The target is an acyl carrier protein from Streptomycetaceae.

Target sequence: MDQVTERIAAVLTGKFDVPADLITARASFQDLDLDSLSVVELYVTLQEEWGVPLDAEAATGDVTVGELADEVRTLLDGRRPGDD

Starting binder: SMPRKLAVALFAQLRKLYRNGELDPNSPEDIDEFTRGIVRIVMLVVRAGPDEFFRILREVADEAKAESDDPEERALIERVRGDVYREALAALQ

Predicted structure:
């Protein structure tokens, strides 16, 4: 797993008590038994941690771990170190 | 906006728990347990713009009440809106 996926997995295991063996790129947050509020909390946590503007409309249980990781990576790639 | 997404999700969850019989609108304990969990999350978003969040909270609660013909559900939505506002405001002190 890359660093983004590893951090998402760490939040899921630490904050949401998701068993680590269930966390795969294809698992949706609904598959991991997160309710709507938990998905929003996950998004807010990651948005604050990385300072990236996650898409609020995408914060649904249908999103997979891999899809969220892709969105975060895309947003991080849009930030250049010299622009900070 | 993420504050609006949170407000929408909060009332969607509240209505789900009510309709499934998992939250008793006549139990202060059930309401307080839900409210406490919500305020924890609210404090993550409210620090940057508390007045804006509270306006959004009111707007979304009004929308949720408008979707319901059930007076008990409407009263529950308003009760939780008020409790979240009051507790979040106190926590900002």
């Amino acid at each position: 797993m890359d660093q983004v996926t590893e951090r998402i997995a760490a939040v899921l295991t630490g904050k949401f008590d998701v068993p680590a063996d269930l966390i795969t790129a294809r698992a949706s947050f609904q598959d991991l038994d997160l309710d709507s509020l938990s998905v929003v909390e996950l998004y807010v946590t990651l948005q604050e941690e990385w300072g990236v503007p996650l898409d609020a409309e995408a914060a649904t249980g249908d999103v997979t771990v891999g899809e969220l990781a892709d969105e975060v990576r895309t947003l991080l790639d849009g930030r250049r170190p010299g622009d900070d | 906006s993420m504050p609006r997404k949170l407000a929408v999700a909060l009332f969607a969850q509240l209505r789900k728990l009510y309709r499934n019989g998992e939250l008793d609108p006549n139990s202060p304990e059930d309401i307080d347990e839900f409210t406490r969990g919500i305020v924890r999350i609210v404090m993550l978003v409210v620090r940057a713009g508390p007045d804006e969040f509270f306006r959004i909270l009111r707007e979304v609660a009004d929308e949720a009440k408008a979707e319901s013909d059930d007076p008990e559900e409407r009263a529950l939505i308003e009760r939780v809106r008020g409790d979240v506002y009051r507790e979040a405001l106190a926590a900002l002190q």

Nothing here is measured in a lab: both the structures and the outcomes are computed predictions.

## Mutant 1

Q: How does V8R/Q13K/I38V/V46A compare with the starting binder?

A: It ranks better and becomes the incumbent, the design that further edits build on. Binder Gln13 hydrogen-bonds to target Asp35, whereas Lys13 forms a salt bridge with it and still lies against target Leu37. That pairing may help, though four edits arrive together. The binder's shorter Val38 only grazes Leu37, and positions 8 and 46 have no lasting contact before or after.

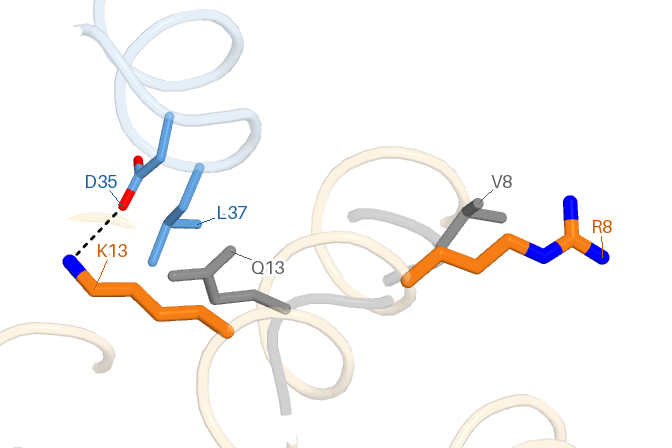
Q13K and V8R, with old side chains in gray, new ones in orange, and target Asp35 and Leu37 in blue. Dashes in these pictures mark polar contacts in a single prediction; the text counts only contacts that most of the models share.

## Mutant 2

Q: What does K13E/I41L do?

A: It scores below the incumbent. Binder Glu13 puts a negative charge beside target Asp35, replacing the salt bridge with likely repulsion. Binder Leu41 keeps contact with target Glu41 but trades Leu37 for Val44.

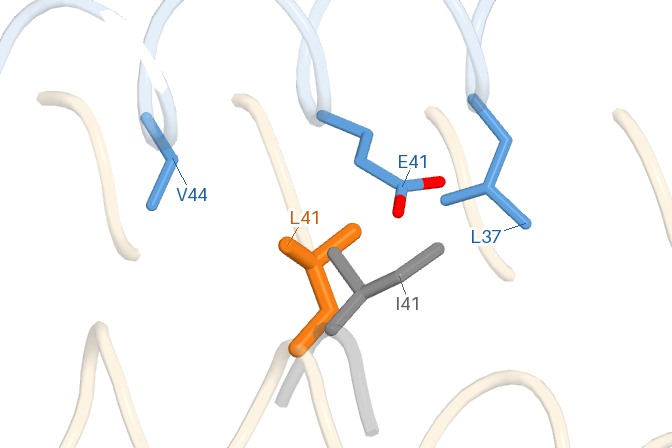
I41L beside target Leu37, Glu41 and Val44.

## Mutant 3

Q: Where does L6F/A9V/L10T/I41N rank?

A: Far lower, with no reliable placement on the target. In the incumbent, Leu6 rests on target Val40, Ala9 on Ser36 and Leu37, and Ile41 on Leu37 and Glu41. Enlarging two side chains while making two others polar may spoil this largely nonpolar fit.

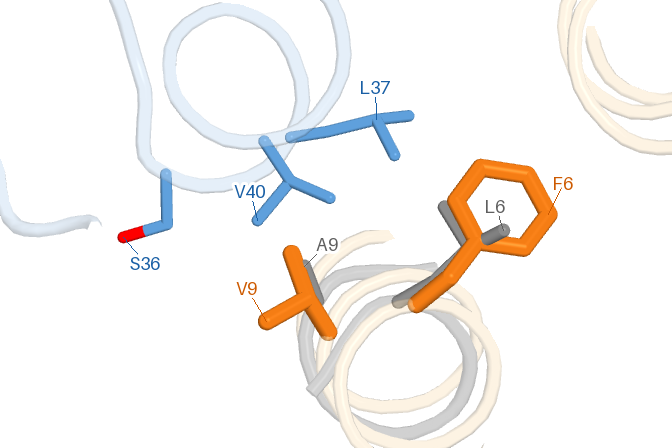
A9V and L6F with target Ser36, Leu37 and Val40.

## Mutant 4

Q: How does M2L/I41V fare?

A: It is a poorer predicted binder. Binder Leu2 covers target Val44 and Ala56, as methionine does, but the smaller Val41 loses target Leu37. That lost packing may be the cost, even though binder Lys5 gains a hydrogen bond to the backbone of target Glu57.

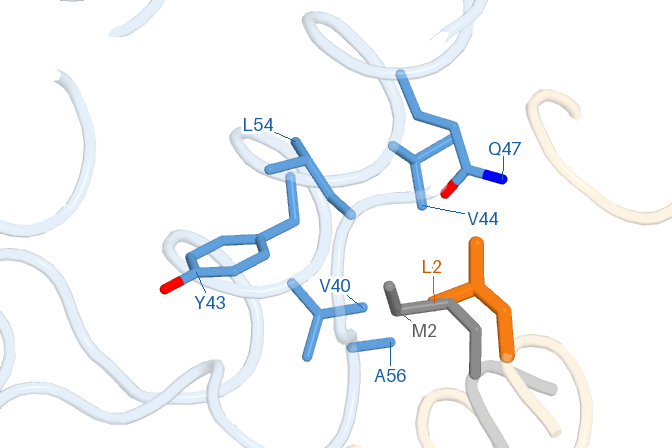
M2L among target residues including Val44 and Ala56.

## Mutant 5

Q: What happens with K13H/I41R?

A: The mutant ranks worse. Binder Arg41 adds salt bridges to target Asp35 and Glu41 and a hydrogen bond to Ser38. However, binder His13 gives up lysine's salt bridge, and Ala9 loses target Ser36. These losses, or the cost of taking arginine out of water, may outweigh the gains.

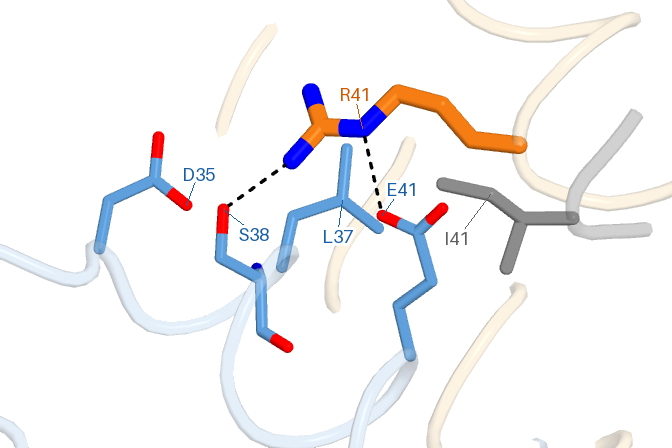
I41R with target Asp35, Leu37, Ser38 and Glu41.

## Mutant 6

Q: Does M2V/L44H change the ranking?

A: Yes, it scores far below the incumbent, and its position on the target is uncertain. The incumbent's Met2 and Leu44 both touch target Val44, so a shorter valine and a more polar histidine may weaken the same hydrophobic patch.

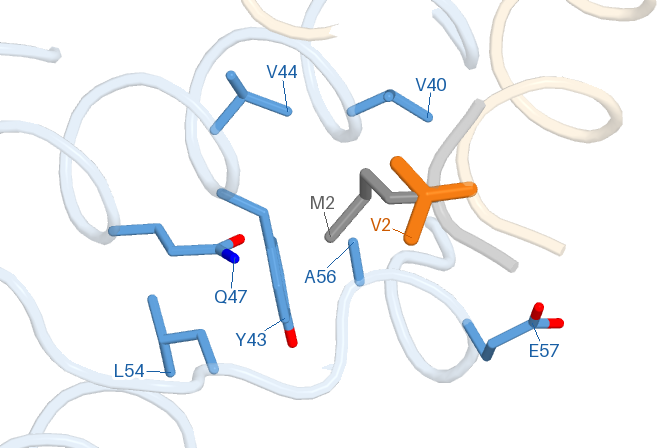
M2V near target Tyr43, Val44 and Ala56.

## Mutant 7

Q: What about M2L/L10F?

A: It ranks far worse and yields no dependable complex. Binder Leu10 only brushes target Leu37, so there is little direct contact to lose. Since mutant 4 still docks with M2L, suspicion falls on the bulky phenylalanine, though it is not tested alone.

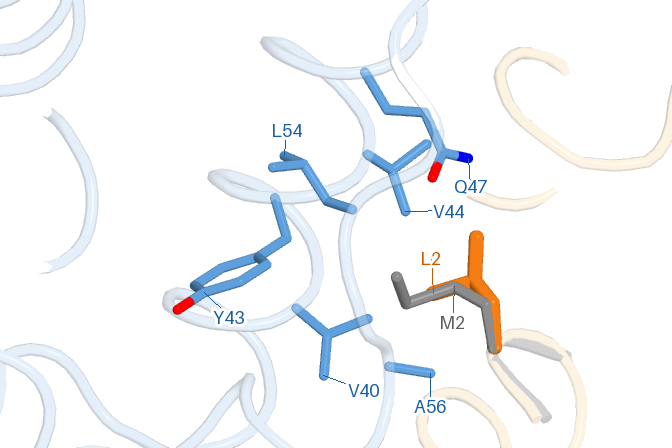
M2L overlaid on the incumbent's pose, near target Val44 and Ala56.

## Mutant 8

Q: How does K13I/L44P compare?

A: It ranks far higher and is the new incumbent. Binder Ile13 gives up the salt bridge to target Asp35 and sits against Ser36 and Leu37, while position 44 switches from target Val44 to Glu48. The whole binder shifts: its Met2 leaves target Val44 and Ala56 for Gln47, and its Lys5 gains a salt bridge to target Asp55. A nonpolar neighbor plausibly suits Leu37, but the two edits and the shift cannot be separated.

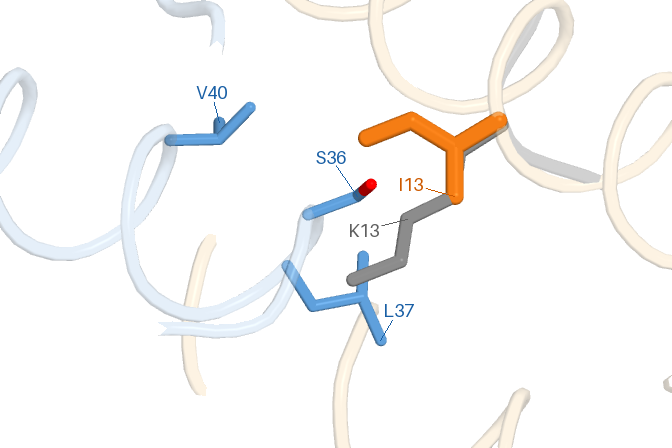
K13I with target Ser36, Leu37 and Val40, the old binder overlaid on the new pose.

## Mutant 9

Q: What is the effect of K5E/I13R?

A: It gives a far poorer predicted binder. The incumbent's Lys5 pairs with target Asp55 and Glu57; Glu5 loses both salt bridges and is probably repelled. The binder shifts again, and its Leu6 leaves target Val44 and Ala56 for Leu37 and Val40. Binder Arg13 finds a salt bridge to target Glu41 and a hydrogen bond to Ser38, apparently too little compensation.

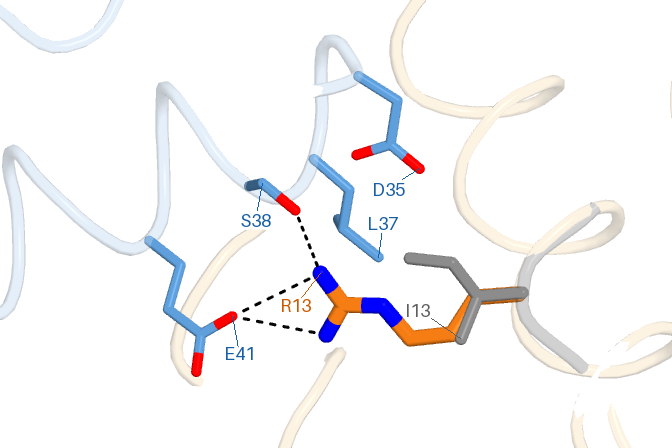
I13R with target Leu37, Ser38 and Glu41, the old binder overlaid on the new pose.

## Mutant 10

Q: Where does L6W/I13L land?

A: It scores far below the incumbent, with no clear docking arrangement. Binder Leu6 fits against target Val44 and Ala56, where tryptophan may be too large. Binder Leu13 stays nonpolar but presents a different shape, which could also matter.

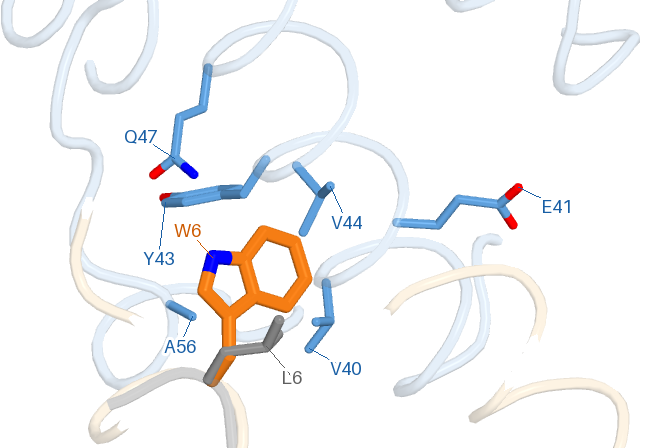
L6W placed on the incumbent's pose, near target Val40, Val44 and Ala56.

## Mutant 11

Q: How does L6F/R8L/A9M/I41V do?

A: It ranks far lower, and no trustworthy complex emerges. The incumbent's Arg8 lies on target Glu57, and its small Ala9 on Ala56 and Glu57. Added bulk at binder positions 6 and 9 may crowd this area, while R8L removes a positive charge and I41V trims another contact residue.

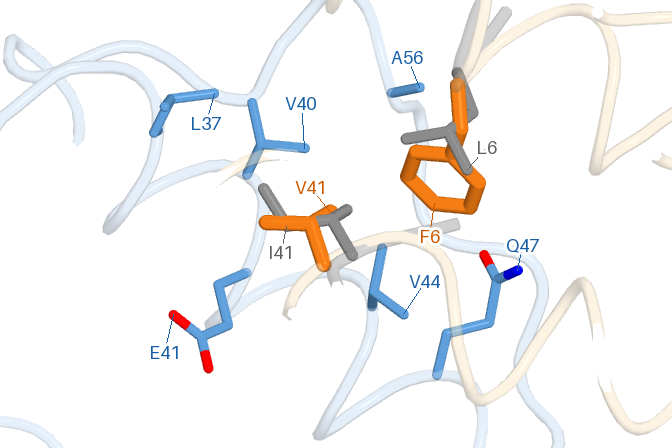
L6F and I41V with target Leu37, Glu41, Val44 and Ala56.

## Mutant 12

Q: What comes of M2Y/K5Y/R40L/I41N?

A: A far poorer predicted binder, whose placement is unresolved. The edits remove binder Lys5, which pairs with target Asp55 and Glu57, and binder Arg40, which pairs with target Glu41. Losing these charges is a plausible cause, alongside the loss of nonpolar Ile41.

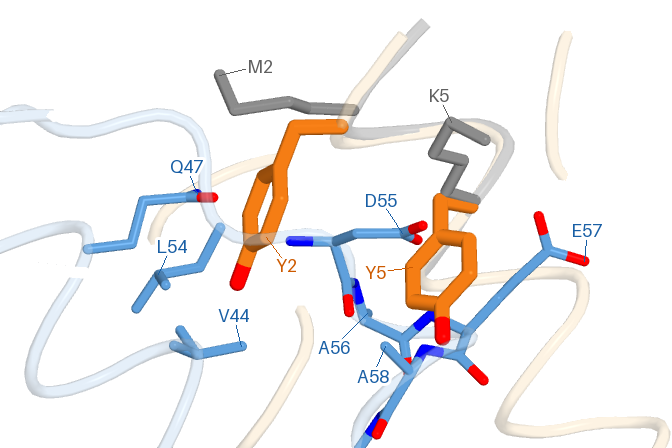
K5Y and M2Y overlaid on the incumbent's pose, near target Gln47, Asp55 and Glu57.

## Mutant 13

Q: Where does K5R/P44L rank?

A: Higher, so both edits carry forward. Binder Arg5 keeps the salt bridges to target Asp55 and Glu57, and the restored Leu44 returns to target Val44. Binder Val38 gains target Leu37, Val45 gains Glu48, and Ile41 trades Leu37 for Val40. Arginine's broad charged group may span the two acids better, and leucine may suit both the helix and Val44 better than proline.

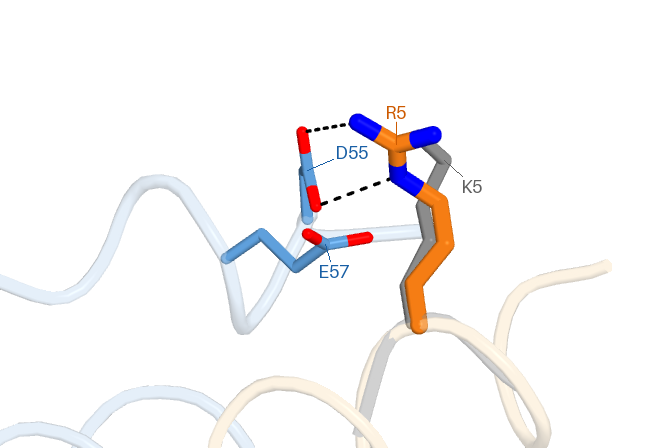
K5R with target Asp55 and Glu57.

## Mutant 14

Q: What does R5E/I13R do to this incumbent?

A: The mutant ranks far worse and cannot be placed with confidence. As in mutant 9, an acid replaces the partner of target Asp55 and Glu57, and a charge replaces the isoleucine on target Leu37. Either mismatch could be responsible.

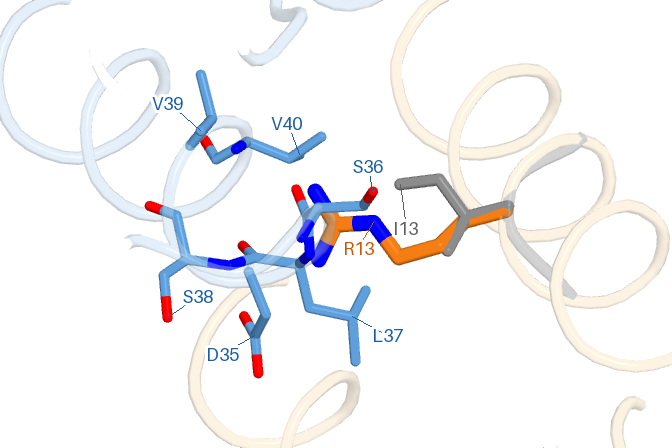
I13R placed on the incumbent's pose, near target Asp35, Ser36 and Leu37.

## Mutant 15

Q: How does R8K/I13K/F34I/G37V fare?

A: It scores far below the incumbent, without a credible docked structure. Binder Ile13 and Phe34 both press against target Leu37, and Gly37 skims it, so three edits may disturb one cluster. Lys13 is tolerated in mutant 1, but in a different pose.

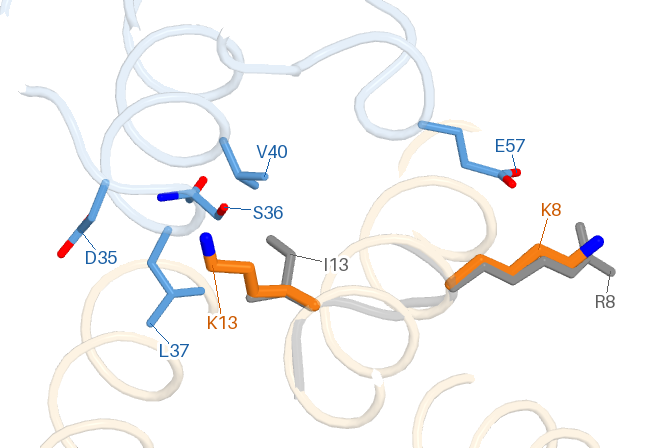
I13K and R8K overlaid on the incumbent's pose, with target Ser36, Leu37 and Glu57.

## Mutant 16

Q: What happens with R5Q/L10V?

A: It ranks lower. Binder Gln5 still touches target Asp55 but, being neutral, loses both salt bridges, a likely cost. Binder Val10 drops leucine's faint contacts with target Leu37 and Val40, and binder Leu6 comes away from target Val44 and Ala56.

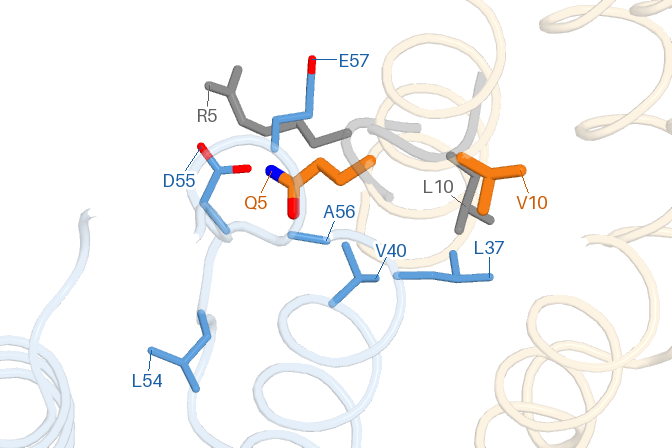
R5Q and L10V with target Leu37, Val40, Asp55 and Glu57.

## Mutant 17

Q: How does L10I/F34L compare?

A: It ranks about level, and the incumbent stays. Binder Ile10 makes no persistent contact, and Leu34 touches target Leu37 more lightly than phenylalanine does. Binder Ile41 regains Leu37, which may make up the difference.

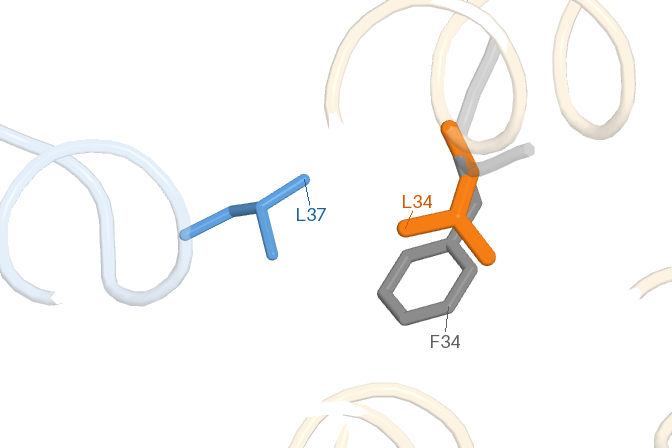
F34L beside target Leu37.

## Mutant 18

Q: What is the effect of L10P/V38N?

A: The result is a far poorer predicted binder with no settled position. Binder Leu10 hardly meets the target, but proline there could break the first helix. Binder Asn38 also puts a polar group where valine meets target Leu37.

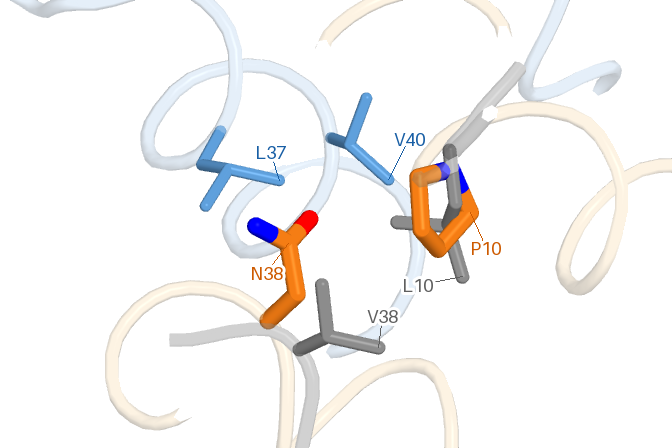
L10P and V38N placed on the incumbent's pose, with target Leu37 and Val40.

## Mutant 19

Q: Where does M2K/R8K/F34W/V45A land?

A: It ranks far lower. Binder Lys2 keeps target Pro53 and adds Gln47, but Lys8 loosens its contact with target Glu57, as Ala45 does with Glu48. Binder Trp34 stays on target Leu37 while Ile13 loses it, perhaps through crowding. These modest changes do not fully explain so large a drop.

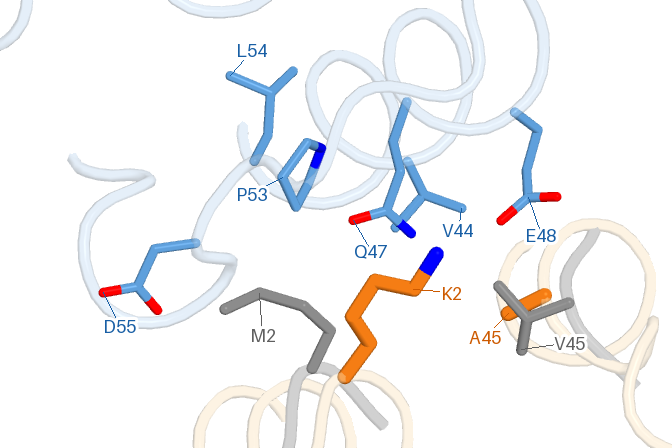
M2K and V45A with target Val44, Gln47, Glu48 and Pro53.

## The final design

Mutant 13 is the best overall and ranks far above the start, from which it differs by K5R/V8R/Q13I/I38V/V46A. Its interface is predicted with confidence.

Final binder: SMPRRLARALFAILRKLYRNGELDPNSPEDIDEFTRGVVRIVMLVARAGPDEFFRILREVADEAKAESDDPEERALIERVRGDVYREALAALQ

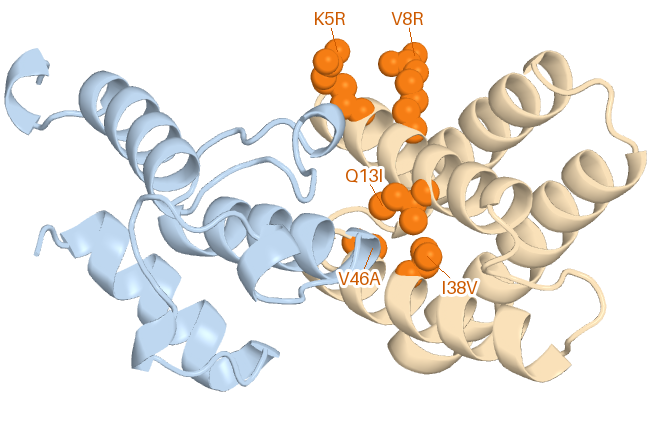
The whole final complex, with the target in pale blue, the binder in pale orange, and side chains that differ from the start as orange spheres.

## What this target wants

The predictions favor positive charges facing the target's acids. Binder position 5 suits arginine or lysine, pairing with target loop residues Asp55 and Glu57. Binder Arg8 also lies against Glu57, and Arg40 forms a salt bridge with target Glu41.

They also favor nonpolar side chains along the target's helix. Binder Ile13, Phe34 and Val38 surround target Leu37, with leucine apparently tolerated at 34. Binder Leu6, Ile41 and Leu44 gather on target Val44, and Ile41 also covers Val40. The binder's small Ala9 fits against target Ala56 and Glu57, while its Met2 and Val45 reach target Pro53 and Glu48.

Lower-ranked mutants suggest avoiding an acidic or neutral residue at binder position 5, aromatic bulk at 6, larger residues at 9, phenylalanine or proline at 10, and polar residues at 38 or 41. In the final pose, a positive charge at 13 also looks unfavorable. Every mutant combines edits, so each of these preferences remains an inference.